Engineer: The target is a sigma-70 family RNA polymerase sigma factor from Alkaliphilus peptidifermentans: MVGYRHQISNQGGNIMGIGKFKMDTSKELQGVLSNINQLSSLRYTSSGYDASDILIDYLRAYEKAGLTEKQEKIINLVYKREYTQKEAAEILGCSQQAVQQHIKASFKKIVEAYKGDLPGEQGK

The starting binder is a nanobody, numbered sequentially along its chain: QVQLVESGGGLVQAGGSLRLSCAASGFTISNKFTAWYRQAPGKEREWVAAIGPRNGYTRYADSVKGRFTISRDNAKNTVYLQMNSLKPEDTAVYYCNVDRDTWRIFSPDYWGQGTQVTVSA

All structures and outcomes discussed here are computed predictions, not measurements.

The first round makes I105F in the binder's CDR3. How does it fare?

Analyst: It scores about level with the starting design, which stays in place. Ile105 has no steady contact with the target, and Phe105 only grazes target Arg43, in a shifted pose. The larger ring seems to find little to hold on to.

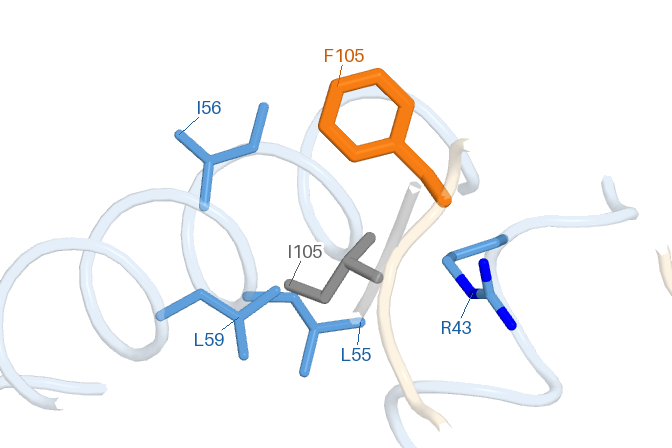
I105F beside target Arg43, Leu55, Ile56 and Leu59, with the old side chain gray, the new one orange and target residues blue. Only one of the repeated predictions is pictured each time, with dashes for its possible hydrogen bonds; the discussion ignores those that don't recur across predictions.

Engineer: What does D109V, also in CDR3, do?

Analyst: It scores far above the start and becomes the best design so far. Asp109 forms a salt bridge with target Arg43 and a hydrogen bond with Tyr44, while Val109 simply rests against Tyr44. The pose shifts: binder Ile105 meets target Ile36, binder Arg104 gains a backbone hydrogen bond to target Lys80, and binder Trp103 moves from target Lys80 to Arg81. Binder Asp101 loses its salt bridge to that arginine. A nonpolar neighbor may suit Tyr44 better than a charge, though the gain could also come from the resettled loop.

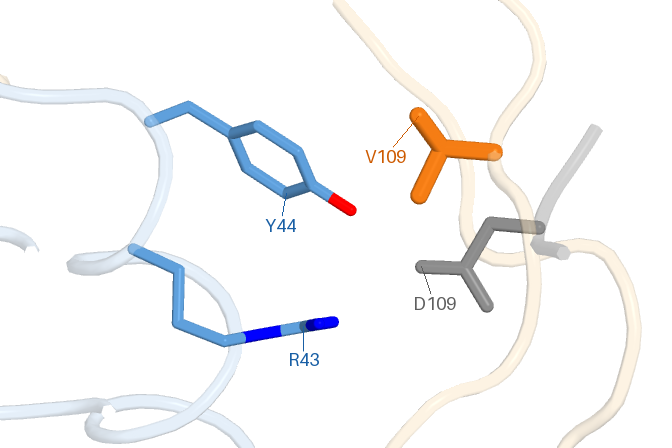
D109V with target Arg43 and Tyr44.

Engineer: With Val109 carried forward, what about D101W in the same loop?

Analyst: That scores below the best design so far. Asp101 now only brushes target Lys80. Trp101 lies against target Ile36, Leu55 and Lys80 and adds a backbone hydrogen bond to the lysine. But binder Trp103 leaves target Arg81, and two backbone hydrogen bonds disappear, from binder Arg104 to target Lys80 and from binder Ile105 to target Ser40. Fitting the big ring probably costs the loop more than it brings.

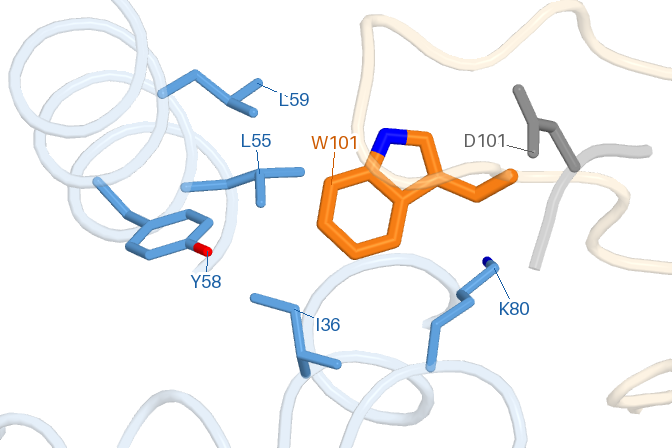
D101W with target Ile36, Leu55 and Lys80, the old binder laid onto the new pose.

Engineer: How does P53F in CDR2 compare?

Analyst: It also scores below the best design so far. Pro53 sits against target Arg81 and Glu82. Phe53 reaches target Asn37, Lys80 and Arg81, with a backbone hydrogen bond to Glu82. Elsewhere, binder Trp103 gains a backbone hydrogen bond to target Asn76, but binder Arg59 loses its bond to target Gln38, and binder Ile105 lets go of target Ser40 and Leu55. Proline's compact, rigid ring may help shape this loop.

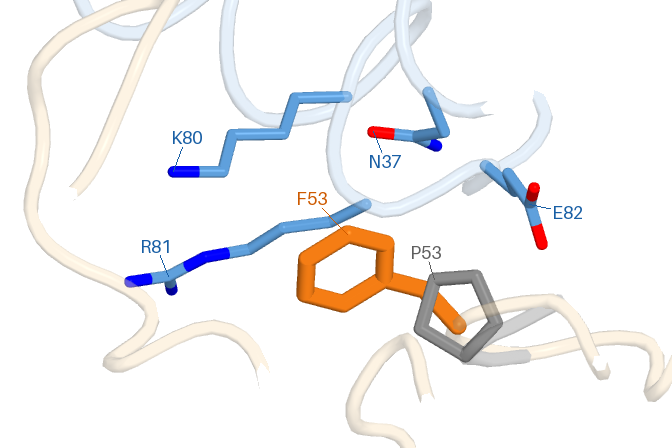
P53F among target Asn37, Lys80, Arg81 and Glu82.

Engineer: And P53L at the same position?

Analyst: Leucine scores below proline too. It keeps the contacts with target Arg81 and Glu82 and adds a backbone hydrogen bond to Glu82, so the contacts don't explain the drop. Both replacements free a backbone that proline restrains, which could be their shared cost.

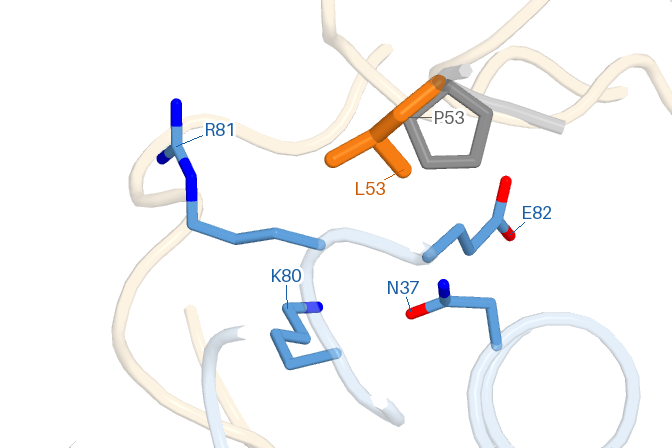
P53L among target Asn37, Lys80, Arg81 and Glu82.

Engineer: The next round makes N97I, at the base of CDR3. What happens?

Analyst: The variant scores far below the best design so far. Asn97 has only a glancing contact with target Tyr44, and Ile97 has no steady partner, yet the pose changes. Binder Arg104 gains a salt bridge with target Glu72, and binder Ile105 meets target Leu33 and Tyr62. Meanwhile binder Trp47 loses target Gln38 and Ser41, and binder Arg59 loses its bond to Gln38. Asn97 plausibly supports the loop geometry that lets the framework sit against the target.

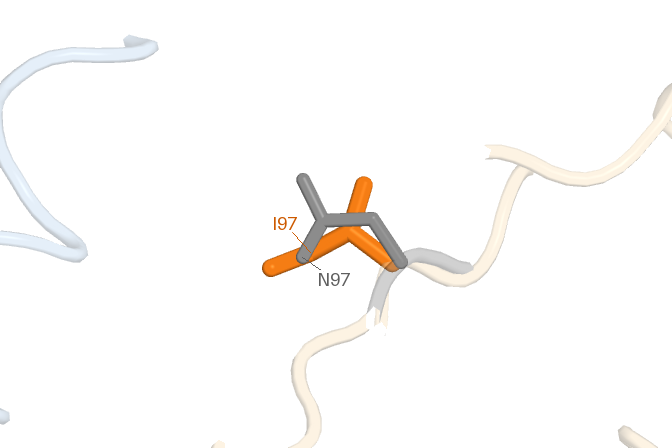
N97I with the old binder laid onto the new pose and no target residue near enough to draw.

Engineer: What comes of Y57F in CDR2?

Analyst: It scores about the same, so Tyr57 stays. Either ring lies against target Arg5, and phenylalanine also touches target Glu82. The hydroxyl appears to matter little.

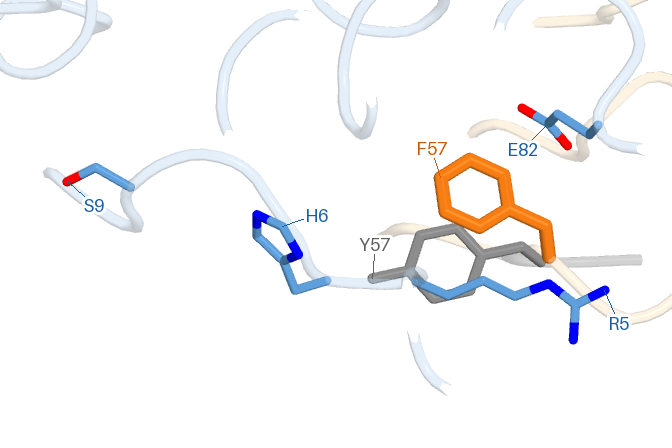
Y57F with target Arg5, His6, Ser9 and Glu82.

Engineer: And the nearby mutation N55S?

Analyst: It ties, roughly, with the best design so far and is not kept. Asparagine and serine both just skim target Glu82, suggesting a peripheral position where either small polar residue serves.

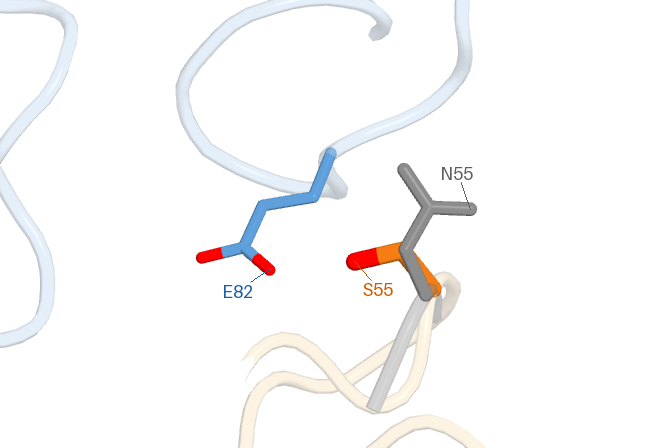
N55S beside target Glu82.

Engineer: Back in CDR3, how does S107I do?

Analyst: Isoleucine scores below serine. Ser107 lightly touches target Arg43 and Tyr44, whereas Ile107 makes no lasting contact. The pose shifts, and binder Arg59, Trp103 and Arg104 lose their links to target Gln38, Arg81 and Lys80, respectively. A branched hydrophobic side chain may disturb the loop without finding a surface to bury itself against.

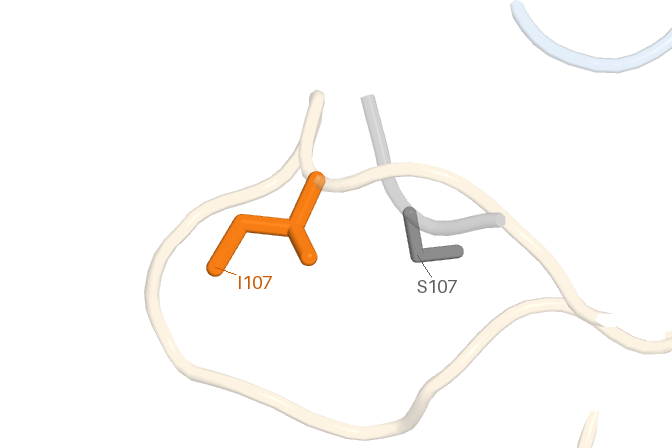
S107I, with no target residue near enough to draw.

Engineer: What about D99Y in that loop?

Analyst: It scores below the best design so far. Asp99 forms a salt bridge with target Lys80. Tyr99 instead leans on target Ser40 and hydrogen bonds to the backbone of Ser40 and Ser41. The ring may be too bulky here, although this round alone cannot separate added size from lost charge.

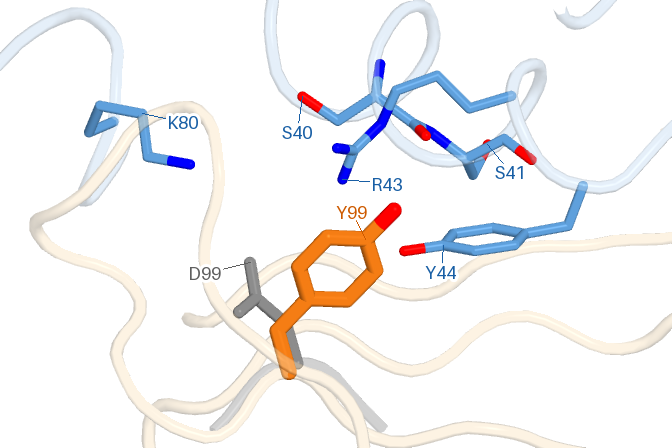
D99Y with target Ser40, Ser41, Arg43, Tyr44 and Lys80.

Engineer: How does R54W in CDR2 turn out?

Analyst: This one scores far below the best design so far. Arg54 lies against target Tyr83, but with tryptophan the binder cannot be placed reliably, so there are no new contacts to interpret. One possibility is that a flexible, positive side chain suits this area, where the target carries Glu82 and Glu87.

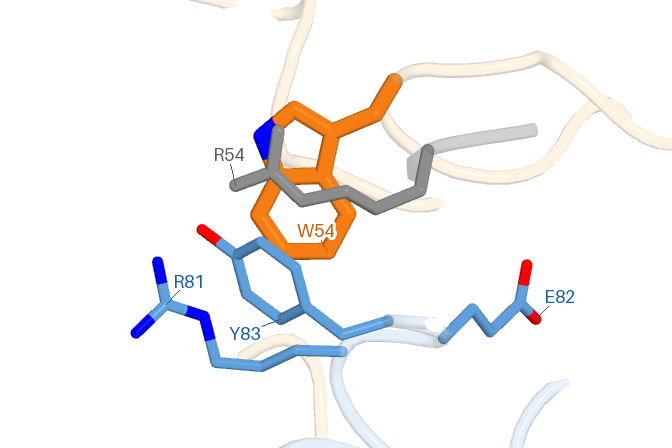
R54W with target Arg81, Glu82 and Tyr83, the variant laid onto the earlier design's pose.

Engineer: What is the effect of T102Y in CDR3?

Analyst: Tyrosine scores below threonine. Thr102 brushes target Lys80 and Arg81, while Tyr102 just reaches target Asn76 in a shifted pose. Binder Asp101 regains its salt bridge with target Arg81, but binder Trp103 leaves that arginine, and the backbone hydrogen bonds of binder Arg104 and Ile105 are lost. The larger residue seems to unseat the loop.

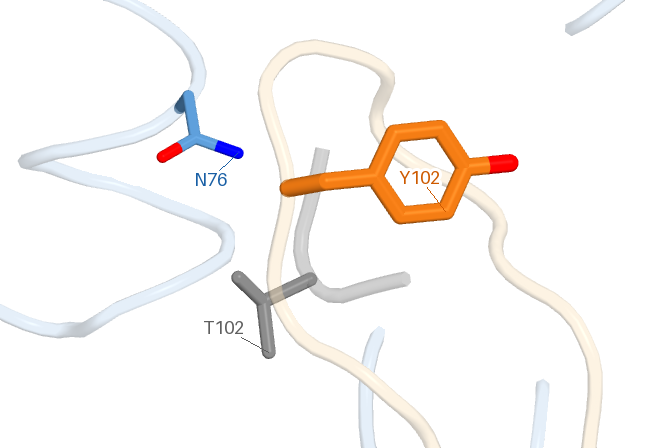
T102Y beside target Asn76, the old binder laid onto the new pose.

Engineer: This round returns to binder position 109 with V109I. Where does it land?

Analyst: It scores below the valine design. Both side chains rest on target Tyr44. With isoleucine, however, binder Tyr37 gives up Tyr44 and gains a hydrogen bond to target Ser41, while binder Trp47 and Arg59 lose theirs to target Ser41 and Gln38. One extra carbon may be enough to crowd the neighboring framework contacts.

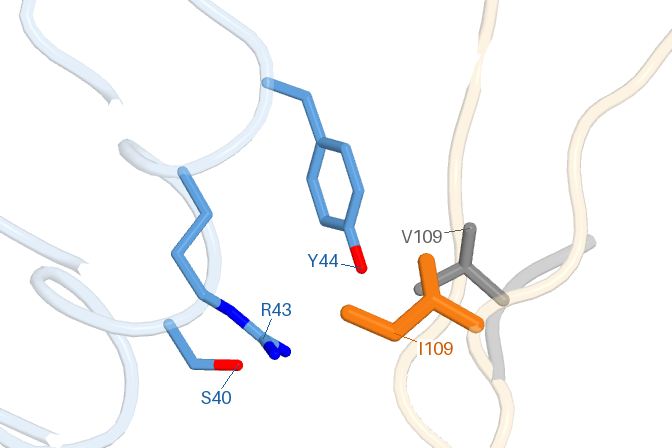
V109I with target Ser40, Arg43 and Tyr44.

Engineer: And D99S, a small residue at that CDR3 position?

Analyst: It scores about even with the best design so far, and Asp99 is retained. Serine loses the salt bridge with target Lys80 and forms no steady contact in its place. The bridge therefore looks dispensable, which points to bulk as the likelier problem with tyrosine.

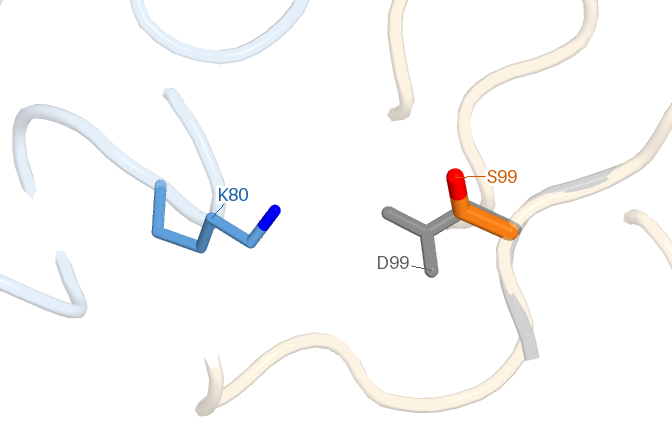
D99S beside target Lys80.

Engineer: What does D101Y do in CDR3?

Analyst: Like tryptophan there, it scores below aspartate. Tyr101 presses against target Lys80 and Arg81, where Asp101 only grazes the lysine. Binder Trp103 trades target Arg81 for Glu72, and binder Arg104 and Ile105 again lose their backbone hydrogen bonds. Both aromatics seem to win their own contacts at the expense of the loop's.

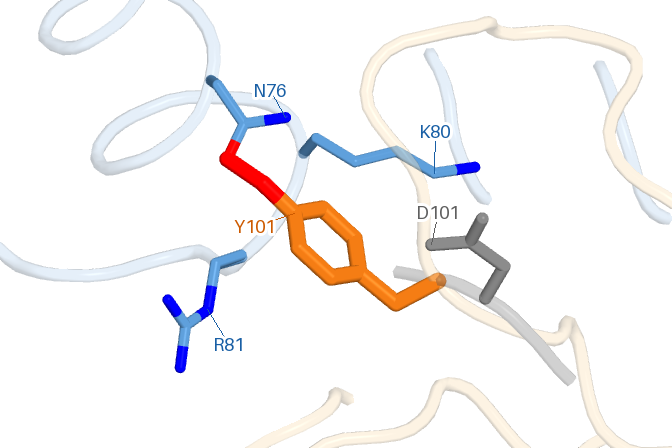
D101Y with target Asn76, Lys80 and Arg81.

Engineer: How does W103K, two residues along, compare?

Analyst: It scores above the best design so far and takes its place. Trp103 lies against target Asn76 and Arg81, whereas Lys103 only skims Asn76 and Lys80, and binder Ile105 loses its contact with target Tyr58. The contacts don't account for the gain. Perhaps a flexible, water-friendly side chain is easier to accommodate at this polar edge than a large ring.

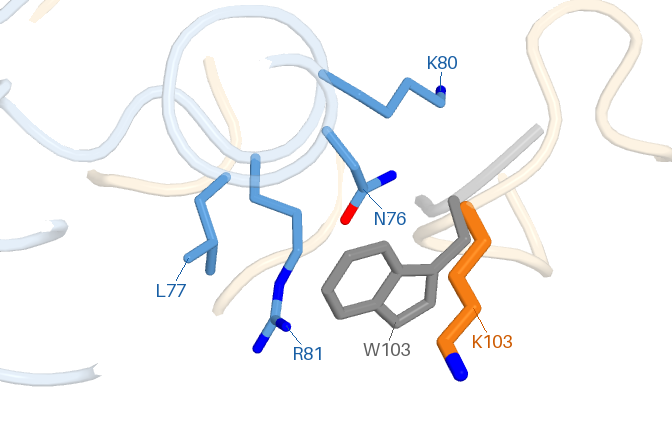
W103K with target Asn76, Leu77, Lys80 and Arg81.

Engineer: With Val109 and Lys103 both in place, what about F33L in CDR1?

Analyst: Leucine scores below phenylalanine. Phe33 spans target Asn37 and Ser41, while Leu33 reaches only Asn37. The broad ring probably covers this stretch of helix more fully.

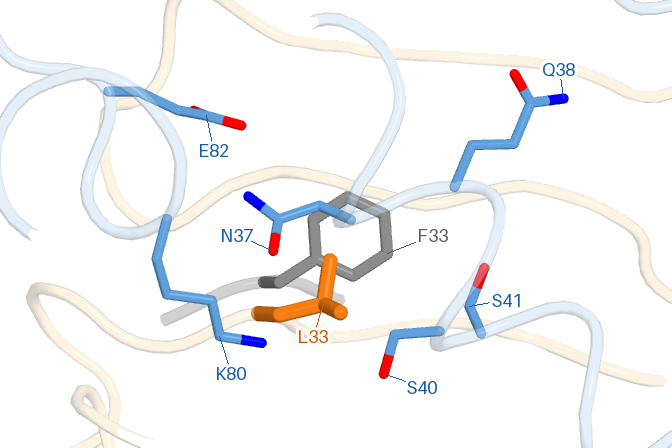
F33L with target Asn37, Gln38, Ser40 and Ser41.

Engineer: Which design is best overall?

Analyst: D109V+W103K, which scores far above the start and has a confidently predicted interface. Its sequence is: QVQLVESGGGLVQAGGSLRLSCAASGFTISNKFTAWYRQAPGKEREWVAAIGPRNGYTRYADSVKGRFTISRDNAKNTVYLQMNSLKPEDTAVYYCNVDRDTKRIFSPVYWGQGTQVTVSA

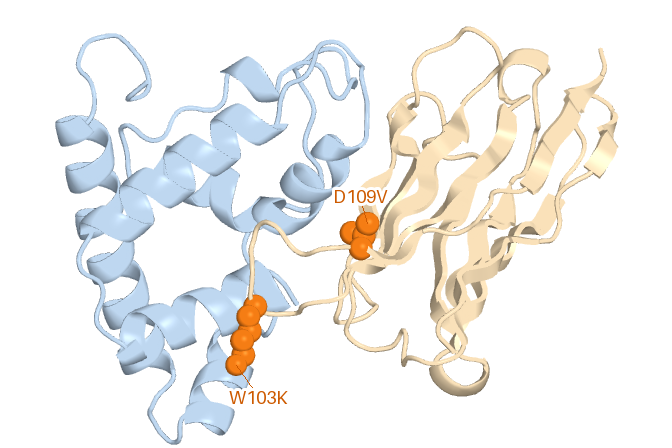
The whole final complex, with the target pale blue, the binder pale orange and the side chains changed by D109V+W103K as orange spheres.

Engineer: So what does this target want from a binder?

Analyst: The predictions favor a snug, largely nonpolar setting for target Tyr44, made by binder Val109 with framework Tyr37 and Trp111. Valine does better there than either aspartate or the larger isoleucine. Along the target helix from Asn37 to Leu42, they favor aromatic cover from binder Phe33, accompanied by Trp47. In the modelled complex, binder Ile105 and Phe106 occupy the hydrophobic patch of target Ile36, Leu55, Ile56 and Leu59, while backbone hydrogen bonds tie CDR3 to target Ser40 and Lys80.

In CDR2, the predictions favor Pro53 against target Arg81 and Glu82, and Arg54 against target Tyr83, with a salt bridge to Glu87 in the final model. In CDR3 they prefer lysine to tryptophan at 103, and keep small polar residues at 97, 99, 101, 102 and 107. What they disfavor is aromatic or hydrophobic bulk at those small positions: even when it adds contacts of its own, it often comes with the loss of hydrogen bonds elsewhere in the interface.